The target is an antibiotic biosynthesis monooxygenase from Desulfomicrobium: MIISLIKIYPATGHAADIIDVFQSVKVLLASVPDCLHATVSIEGDENGAIFYLEKWRSREALDDHLRSSTYMMVLEALEFSCKNPEVSFFDGVEVGGLDVVEIARSVTASFS

The starting binder is a nanobody (VHH): EVQLVESGGGLVQAGGSLRLSCVASGITIGRHTMAWYRQPPGNERDWVATIALDAGFYADSVKGRFTVSRDNAKNTLYLQMNSLEPEDTATYYCWDFRNGIWGQGTLVTVSS

Computed backbone of the complex, before any changes:
């Protein structure tokens, strides 16, 4: 599973426009089976940085997306960052859900 | 009330051209991310083109033949369709991602 994470620092007056672009990309990706998830969010503080996350089944599926017309929209949104956007790709395996938390806290509770 | 109204559809011979209009009321479309979709008879809606920020983006099937643009003075989104093919026959819809609304559609029929 590949995770793509983008952080954009929106130029003044462009935050909503950038969010619109990522929402349009999400809609297009909803019909792409190898895209497992796509989401856009805003930091809750005054800085208002925008995060865009995608989850891909494979590196090959990600690379096809990076070459696509859809991804050109992502690249256009990066141009509206007031400082260098942060783009990261991770290759990983999900280690679990809430059970990971429960197991960790169960060991702690055993010592109390 | 926020509305999008498409027009300019009709019957055209293969190789011909049409220009579709999508007039917005109740909102100013300004810099909104907006798109054209089409629904061929008996099929689901397919993405055609998106205007985002300062650029147009296109599905591979229409790239080089179709152009999306807008005129903010007229509060109108356009789709210029050239070199039309019978496979372009569909009801064409405009979409505003900011408000999450569709127009009513305009039918384009391309005959051989």
């Amino acid at each position: 599973m590949i995770i793509s994470l983008i952080k954009i620092y929106p130029a003044t007056g462009h935050a909503a426009d950038i969010i619109d672009v990522f929402q349009s990309v999400k809609v297009l990706l909803a019909s792409v089976p190898d895209c497992l998830h796509a989401t856009v969010s805003i930091e809750g503080d005054e800085n208002g940085a925008i995060f865009y996350l995608e989850k891909w089944r494979s590196r090959e599926a990600l690379d096809d997306h990076l070459r696509s017309s859809t991804y050109m929209m992502v690249l256009e949104a990066l141009e509206f960052s007031c400082k260098n956007p942060e783009v990261s790709f991770f290759d990983g395996v999900e280690v679990g859900g809430l059970d990971v938390v429960e197991i960790a806290r169960s060991v702690t509770a055993s010592f109390s | 009330e926020v509305q999008l109204v498409e027009s300019g559809g009709g019957l055209v011979q293969a190789g011909g051209s049409l220009r579709l209009s999508c007039v917005a009321s109740g909102i100013t479309i300004g810099r909104h991310t907006m798109a054209w979709y089409r629904q061929p008879p008996g099929n689901e809606r397919d993405w055609v083109a998106t205007i985002a920020l300062d650029a147009g983006f296109y599905a591979d099937s229409v790239k080089g033949r179709f152009t999306v643009s807008r005129d903010n003075a007229k509060n109108t989104l356009y789709l210029q369709m050239n070199s039309l093919e019978p496979e372009d026959t569909a009801t064409y819809y405009c979409w505003d991602f900011r408000n999450g609304i569709w127009g009513q559609g305009t039918l384009v029929t391309v005959s051989s």

Numbering is sequential along each chain and follows no antibody scheme. Every statement about binding here rests on computed structures and outcomes, not on experiments.

The site on the target is mostly helical. Asp17 and Asp20 form an acidic patch beside the loop residues Gly13 and His14, with polar Gln23 and Ser24 farther along. Val21, Val27, Leu28, Met72, Met73, Ala77 and Phe80 offer nonpolar surface, accompanied by Ser69, Thr70 and acidic Glu76.

The starting nanobody meets the acidic patch with its CDR1 and CDR3 loops, while CDR2 and nearby framework residues cover much of the nonpolar surface. Each design is compared with the parent sequence, meaning the best one so far.

## Design 1: R31N/A55R/R98W

In the starting binder, Arg31 forms a salt bridge with target Asp17, Arg98 pairs with target Asp17 and Asp20, and Ala55 rests against target Glu76. The design is a far poorer predicted binder and cannot be placed reliably on the target. Removing both positive charges from the acidic patch is a likely cause, although no substitution is tested alone.

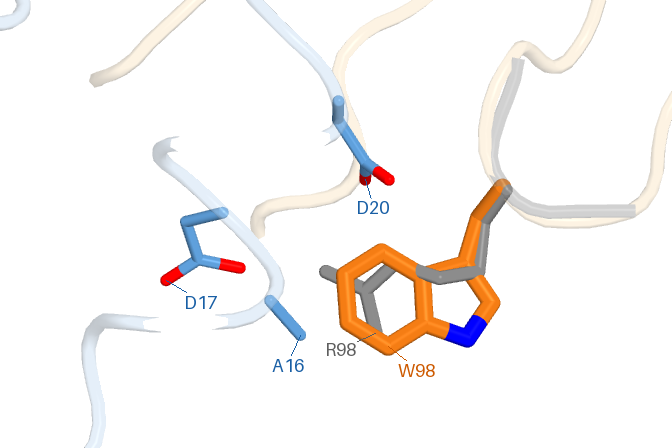
R98W is overlaid on the parent's pose near target Ala16, Asp17 and Asp20, with the old side chain gray, the new one orange and target residues blue. Dashes in these pictures mark polar contacts in a single prediction; the description keeps to bonds found in a majority of the models.

## Design 2: D54G/G100K

Binder Asp54 in CDR2 lies close to the like charge of target Glu76, while Gly100 in CDR3 has no consistent partner. The predicted effect is positive, and this design becomes the parent sequence. Neither new residue makes a steady contact, but binder Leu53 now reaches target Ala77. Relief of charge repulsion is a plausible reason, and the added lysine may also suit an acidic site from a distance.

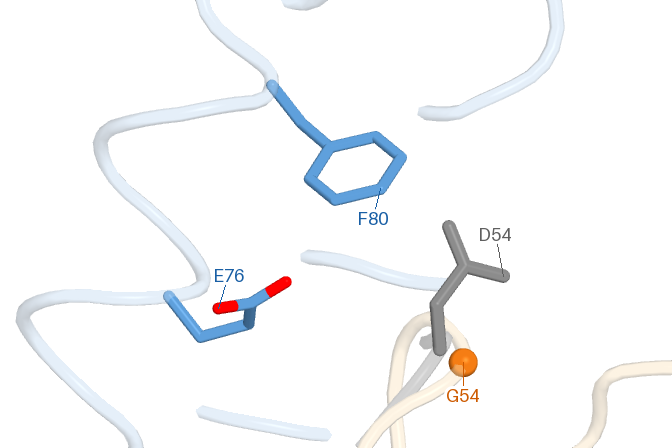
D54G is shown with target Glu76 and Phe80.

## Design 3: L53Y/F97L

Binder Leu53 sits among target Val21, Glu76, Ala77 and Phe80, and Phe97 in CDR3 covers target Ser24 and Val27. The pair is computed to be strongly unfavorable, and no dependable complex emerges. Tyrosine may be too bulky or polar for the leucine's place, but the change at 97 could contribute too.

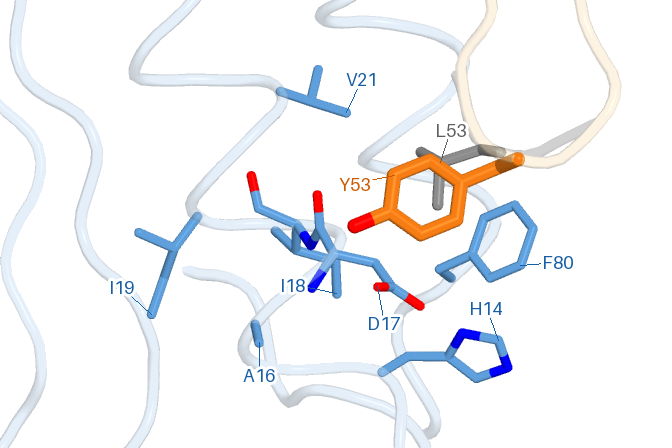
L53Y is overlaid on the parent's pose near target Asp17, Val21 and Phe80.

## Design 4: T28I/T33S

Both substitutions fall in CDR1, where Thr28 has no regular target contact and Thr33 leans on target Asp20. Together they are predicted to be very damaging. Ser33 still touches Asp20 and adds a backbone hydrogen bond to it, but binder Trp47 loses target Met73, and binder Lys63 loses its hydrogen bond to target Ser69. Threonine's branched side chain may help set the loop's shape, with consequences across the interface.

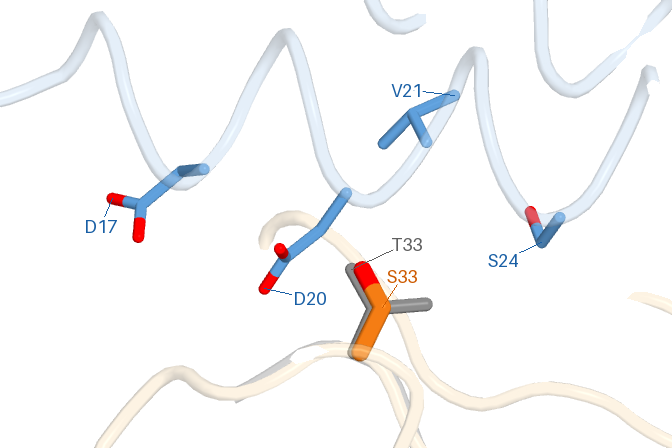
T33S is shown among target Asp17, Asp20, Val21 and Ser24.

## Design 5: F57L/F97Y

The ring of binder Phe57, in CDR2, lies across target Met72, Met73 and Glu76, and that of Phe97 meets target Ser24 and Val27. The predicted effect is strongly negative. Leu57 contacts target Ser69, Thr70 and Met73, Tyr97 adds target Gln23, and binder Trp47 parts from Met73. Both new side chains still pack against the target, so the contacts do not clearly explain so large a drop.

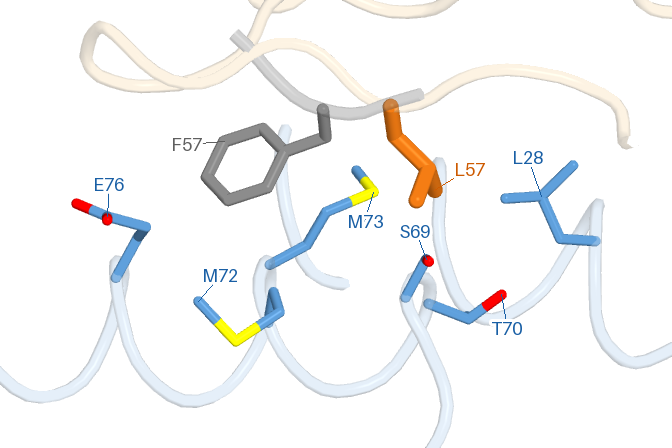
F57L appears with target Ser69, Thr70, Met72, Met73 and Glu76.

## Design 6: T33S/A55L

Binder Thr33 contacts target Asp20, while Ala55 only grazes target Glu76. This combination is a much poorer predicted binder. Ser33 keeps its partner and Leu55 presses against Glu76, but binder Trp47 again loses target Met73. Leucine offers a carboxylate no hydrogen bond, and the serine shared with design 4 is also a suspect.

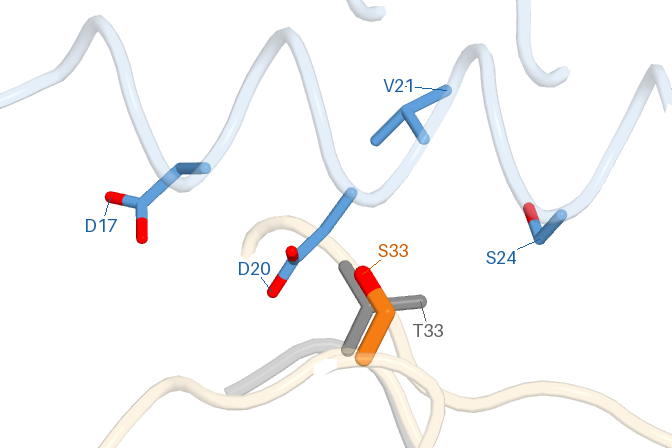
T33S is drawn beside target Asp20 and its neighbors Asp17, Val21 and Ser24.

## Design 7: A52Q/F57M

In CDR2, Ala52 lightly brushes target Val21, and Phe57 covers target Met72, Met73 and Glu76. The substitutions are computed to be highly unfavorable, leaving the binder's placement uncertain. Glutamine might not fit where alanine sits, or flexible methionine might be a poor stand-in for a rigid ring.

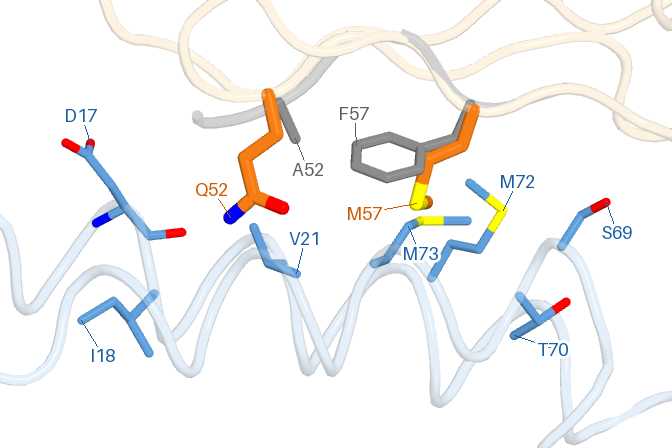
F57M and A52Q are superimposed on the parent's pose near target Val21, Met72 and Met73.

## Design 8: L53Y/Y58R

Binder Leu53 occupies the patch around target Val21 and Phe80, and Tyr58 makes a backbone hydrogen bond to target Ser69. The result is a far poorer predicted binder with no reliable pose. A second large loss involving L53Y strengthens the suspicion that tyrosine fits badly, though Arg58 cannot be cleared.

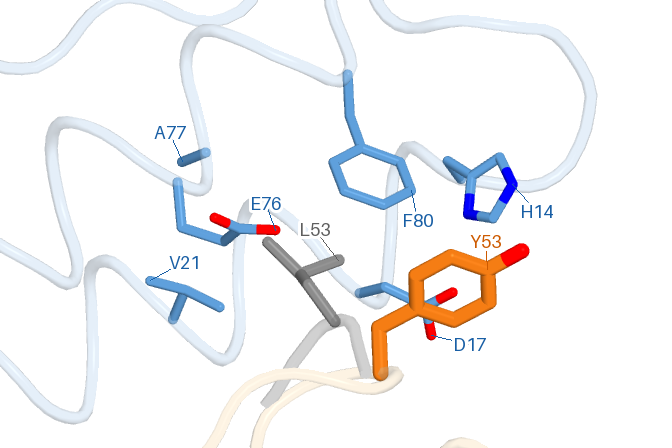
L53Y is laid onto the parent's pose among target Val21, Glu76, Ala77 and Phe80.

## Design 9: T28D/T33S

Binder Thr28, which lacks a steady partner, becomes aspartate, and Thr33, next to target Asp20, loses its methyl group. The predicted effect is large and negative, and the model settles on no trustworthy arrangement. T33S has now fared badly with three different companions, which points toward the serine without isolating it. Extra negative charge may also be unwelcome near this acidic site.

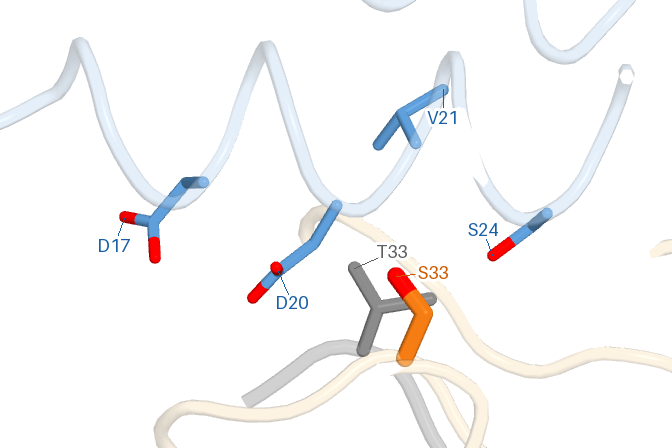
T33S appears with target Asp17, Asp20, Val21 and Ser24.

## Design 10: F57I/Y58F

These CDR2 neighbors have different roles: Phe57 lies on target Met72, Met73 and Glu76, while Tyr58 has a backbone hydrogen bond to target Ser69. The pair is predicted to be advantageous and enters the parent sequence.

Ile57 touches target Ser69, Thr70 and Met73, and Phe58 has no lasting contact. Binder Leu53 and Gly54 gain backbone hydrogen bonds to Glu76, although Leu53 gives up target Val21 and Ala77. The loop seems to resettle, trading some packing for polar bonds, and either substitution could be responsible.

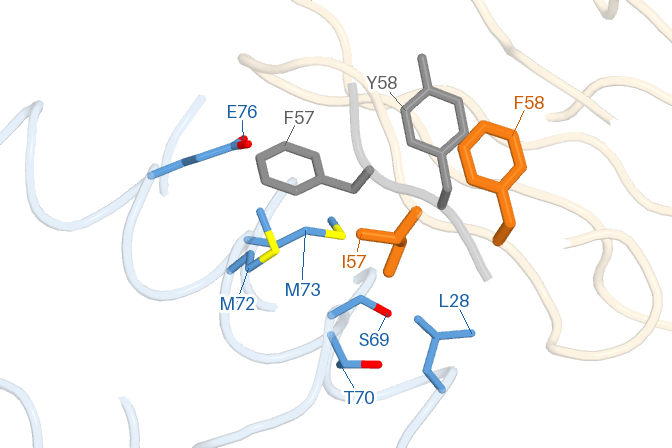
F57I and Y58F are shown with target Ser69, Thr70, Met73 and Glu76.

## Design 11: L53N/I57S

Binder Leu53 now contacts target Glu76 and Phe80, and Ile57 contacts target Ser69, Thr70 and Met73. Making both polar is computed to be very unfavorable, and no convincing pose is found. The likely cost is the nonpolar surface that CDR2 buries against Met73 and Phe80.

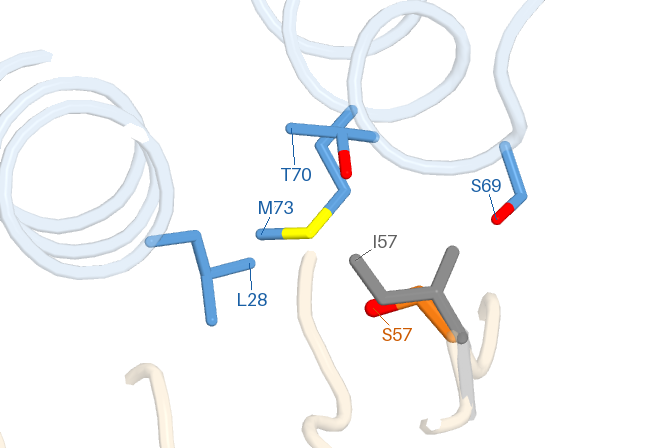
I57S is overlaid on the parent's pose near target Leu28, Ser69, Thr70 and Met73.

## Design 12: R31Y/T33I/I57L

In the parent sequence, Arg31 pairs with target Asp17, Thr33 touches target Asp20, and Ile57 meets target Ser69, Thr70 and Met73. The three substitutions are predicted to be severely damaging. Without a dependable complex the cause is unclear, though tyrosine cannot replace the arginine's salt bridge.

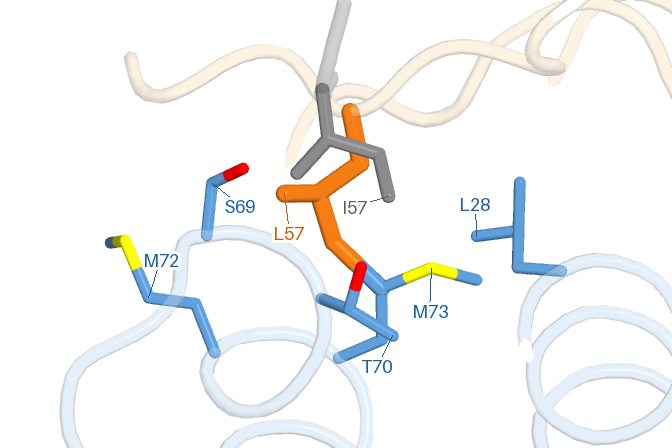
I57L is drawn with target Ser69, Thr70, Met72 and Met73.

## Design 13: A55S/I57F

Binder Ala55 has no steady contact in the parent sequence, and Ile57, beside target Ser69, Thr70 and Met73, reverts to phenylalanine. This design is a poorer predicted binder and is set aside.

Ser55 forms a hydrogen bond with target Glu76, Phe57 recovers target Met72 and Glu76, and binder Trp47 and Leu53 regain nonpolar contacts. However, the backbone hydrogen bonds from binder Leu53 and Gly54 to Glu76 disappear, which may outweigh those gains.

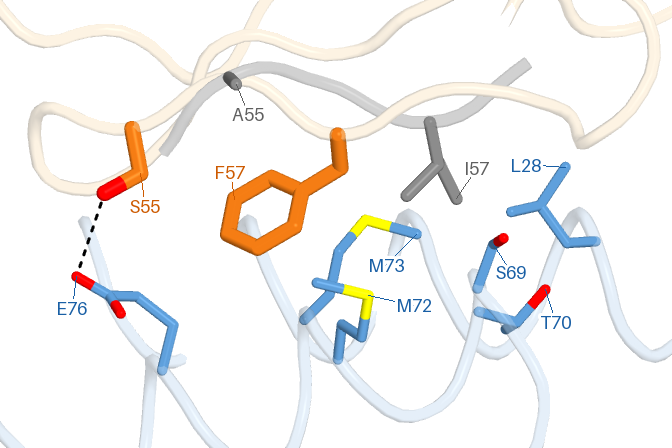
I57F and A55S are shown with target Met72, Met73 and Glu76.

## Design 14: A55S/I57F/F97Q

The same substitutions at binder Ala55 and Ile57 are joined by one at Phe97, which in the parent sequence touches only target Ser24. The combination is computed to be favorable, and all three are carried forward.

Ser55 and Phe57 make the same contacts as in design 13, and the same backbone bonds are lost. Gln97 lies along target Asp20, Gln23 and Ser24 and forms a hydrogen bond with Ser24. In the binder's framework, Tyr37 gains target Leu28 and Trp47 gains target Ser69.

Only F97Q separates this design from the previous one, so it earns the credit in this background. An amide probably suits this polar stretch of helix better than a phenyl ring does.

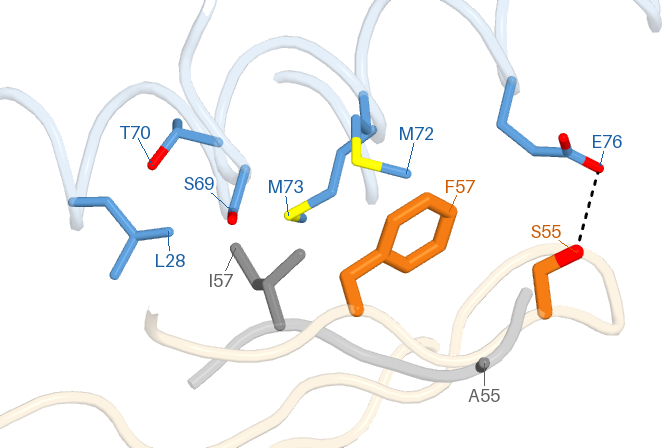
I57F and A55S appear beside target Ser69, Met72, Met73 and Glu76.

## Design 15: R31K/T50L

Binder Arg31 bonds to the backbone of target Gly13, rests on His14 and pairs with Asp17, while Thr50 in CDR2 touches target Met73. The predicted effect is sharply negative. The binder shifts, leaving Lys31 without a steady partner and placing Leu50 against target Val27 and Leu28. Lysine may lack the reach and hydrogen-bonding geometry of arginine, or the larger leucine may push the binder out of position.

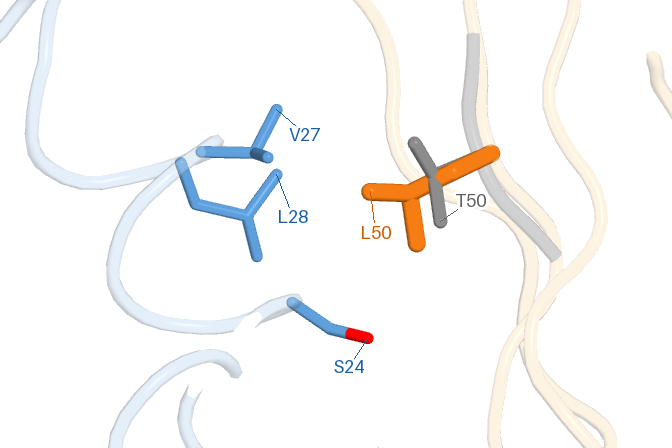
T50L is shown near target Ser24, Val27 and Leu28, with the parent binder laid onto the new pose.

## Design 16: T33P/L53M/F58Y

Binder Thr33 skims the target helix around Asp20, Leu53 contacts target Val21, Glu76, Ala77 and Phe80, and Phe58 has a backbone hydrogen bond to target Ser69. The design is a much poorer predicted binder.

Tyr58 keeps that bond, Pro33 presses on target Asp20 and Val21, and Met53 touches only target Asp17 and Phe80. Binder Gln97 also loses its hydrogen bond to target Ser24. Reduced packing at 53 and a loop constrained by proline are both plausible causes.

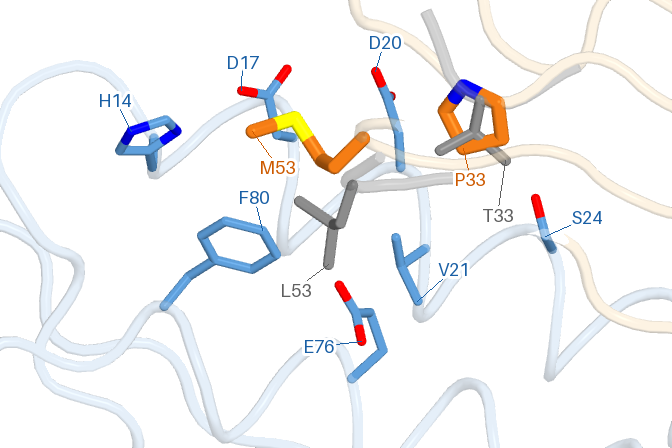
L53M and T33P are drawn with target Asp17, Asp20, Val21 and Phe80.

## Design 17: R31L/S55V

Binder Arg31 engages target Gly13, His14 and Asp17, and Ser55 shares a hydrogen bond with target Glu76. Replacing both is predicted to be highly damaging. Leu31 and Val55 still touch Asp17 and Glu76, respectively, but the polar bonds are gone, along with several framework contacts. Covering carboxylates with nonpolar groups probably displaces water while offering little in return.

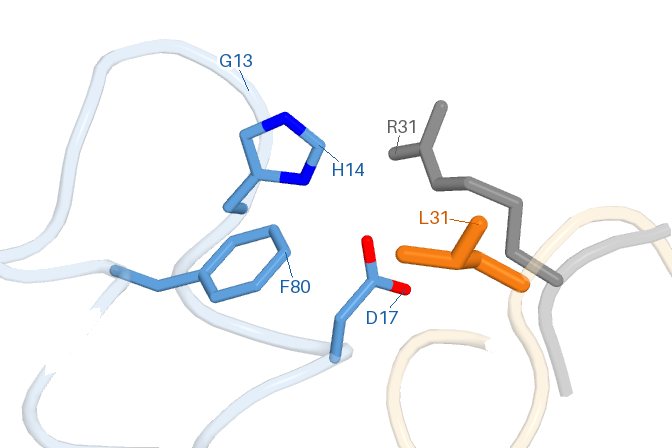
R31L is shown with target Gly13, His14, Asp17 and Phe80.

## Design 18: F57Y/R98Y

Binder Phe57 spans target Met72, Met73 and Glu76, and Arg98 forms salt bridges with target Asp17 and Asp20. The two tyrosines are computed to be strongly unfavorable. Tyr57 keeps the ring's contacts, whereas Tyr98 merely rests against Asp20. Binder Ser55 loses its bond to Glu76, and binder Lys100 gains one to target Gln23. The missing salt bridges are the most likely explanation.

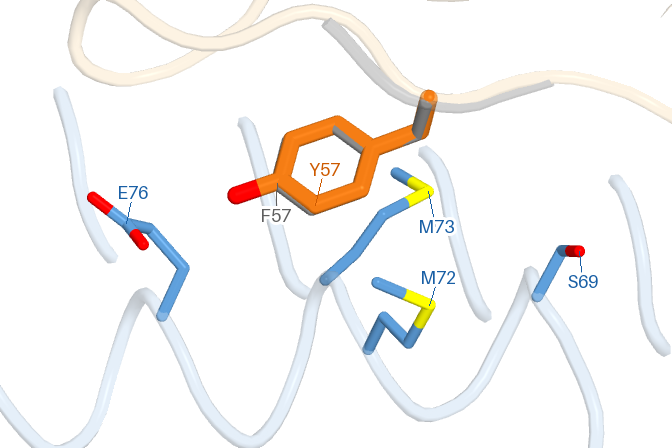
F57Y appears with target Ser69, Met72, Met73 and Glu76.

## Design 19: F57L/R98H

Binder Phe57, on the two target methionines and Glu76, becomes leucine, and Arg98, at the two target aspartates, becomes histidine. The predicted effect is heavily negative, with no reliable placement of the binder. Histidine is shorter than arginine and mostly uncharged at neutral pH, so it is unlikely to bridge the aspartates. Leu57 may add to the loss.

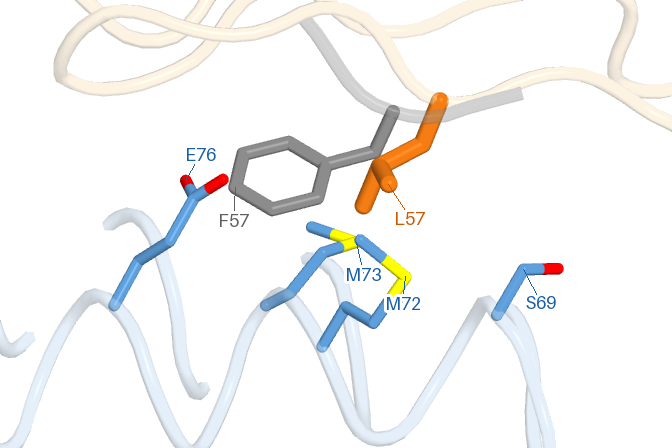
F57L is drawn with target Ser69, Met72, Met73 and Glu76.

## What this target wants

The best sequence overall is design 14, a far better predicted binder than the starting nanobody: EVQLVESGGGLVQAGGSLRLSCVASGITIGRHTMAWYRQPPGNERDWVATIALGSGFFADSVKGRFTVSRDNAKNTLYLQMNSLEPEDTATYYCWDQRNKIWGQGTLVTVSS

It carries D54G/A55S/Y58F/F97Q/G100K, with position 57 back at its original phenylalanine, and its interface is modelled with confidence.

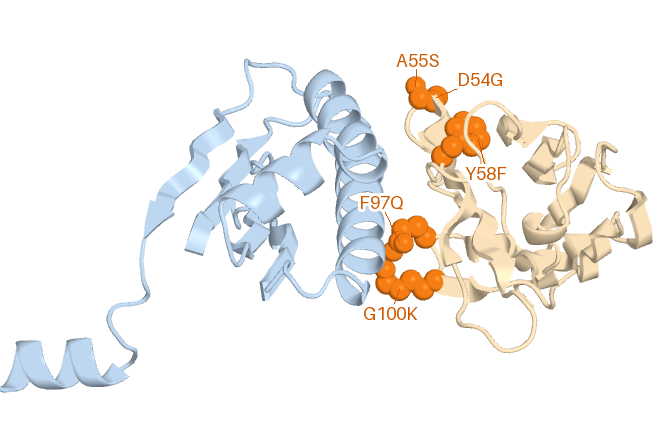
The whole final complex shows the target in pale blue and the binder in pale orange, with side chains that differ from the start as orange spheres.

The predictions favor arginines at binder positions 31 and 98, facing the acidic patch of target Asp17 and Asp20. Every design that replaces either is a far poorer predicted binder, though each also carries other substitutions. The most cleanly isolated preference is for glutamine over phenylalanine at 97, where it forms a hydrogen bond with target Ser24.

In CDR2, they favor Leu53 against target Val21, Ala77 and Phe80, and a hydrophobic residue at 57 over target Met73, either phenylalanine or isoleucine depending on the background. Near target Glu76, the favored designs have small, uncharged residues: glycine at 54, and alanine or serine at 55. Binder Thr50 adds contact with Met73, while framework Tyr37, Trp47, Asp60 and Lys63 complete the interface around target Leu28 and Ser69. Phe58 and Lys100 arrive in favorable pairs, but their own contributions are unknown.

With the caution that substitutions come in groups, the predictions argue against placing an acid beside target Glu76, trading the polar partners of target carboxylates for nonpolar ones, and replacing binder Thr33 or Leu53, even with similar residues.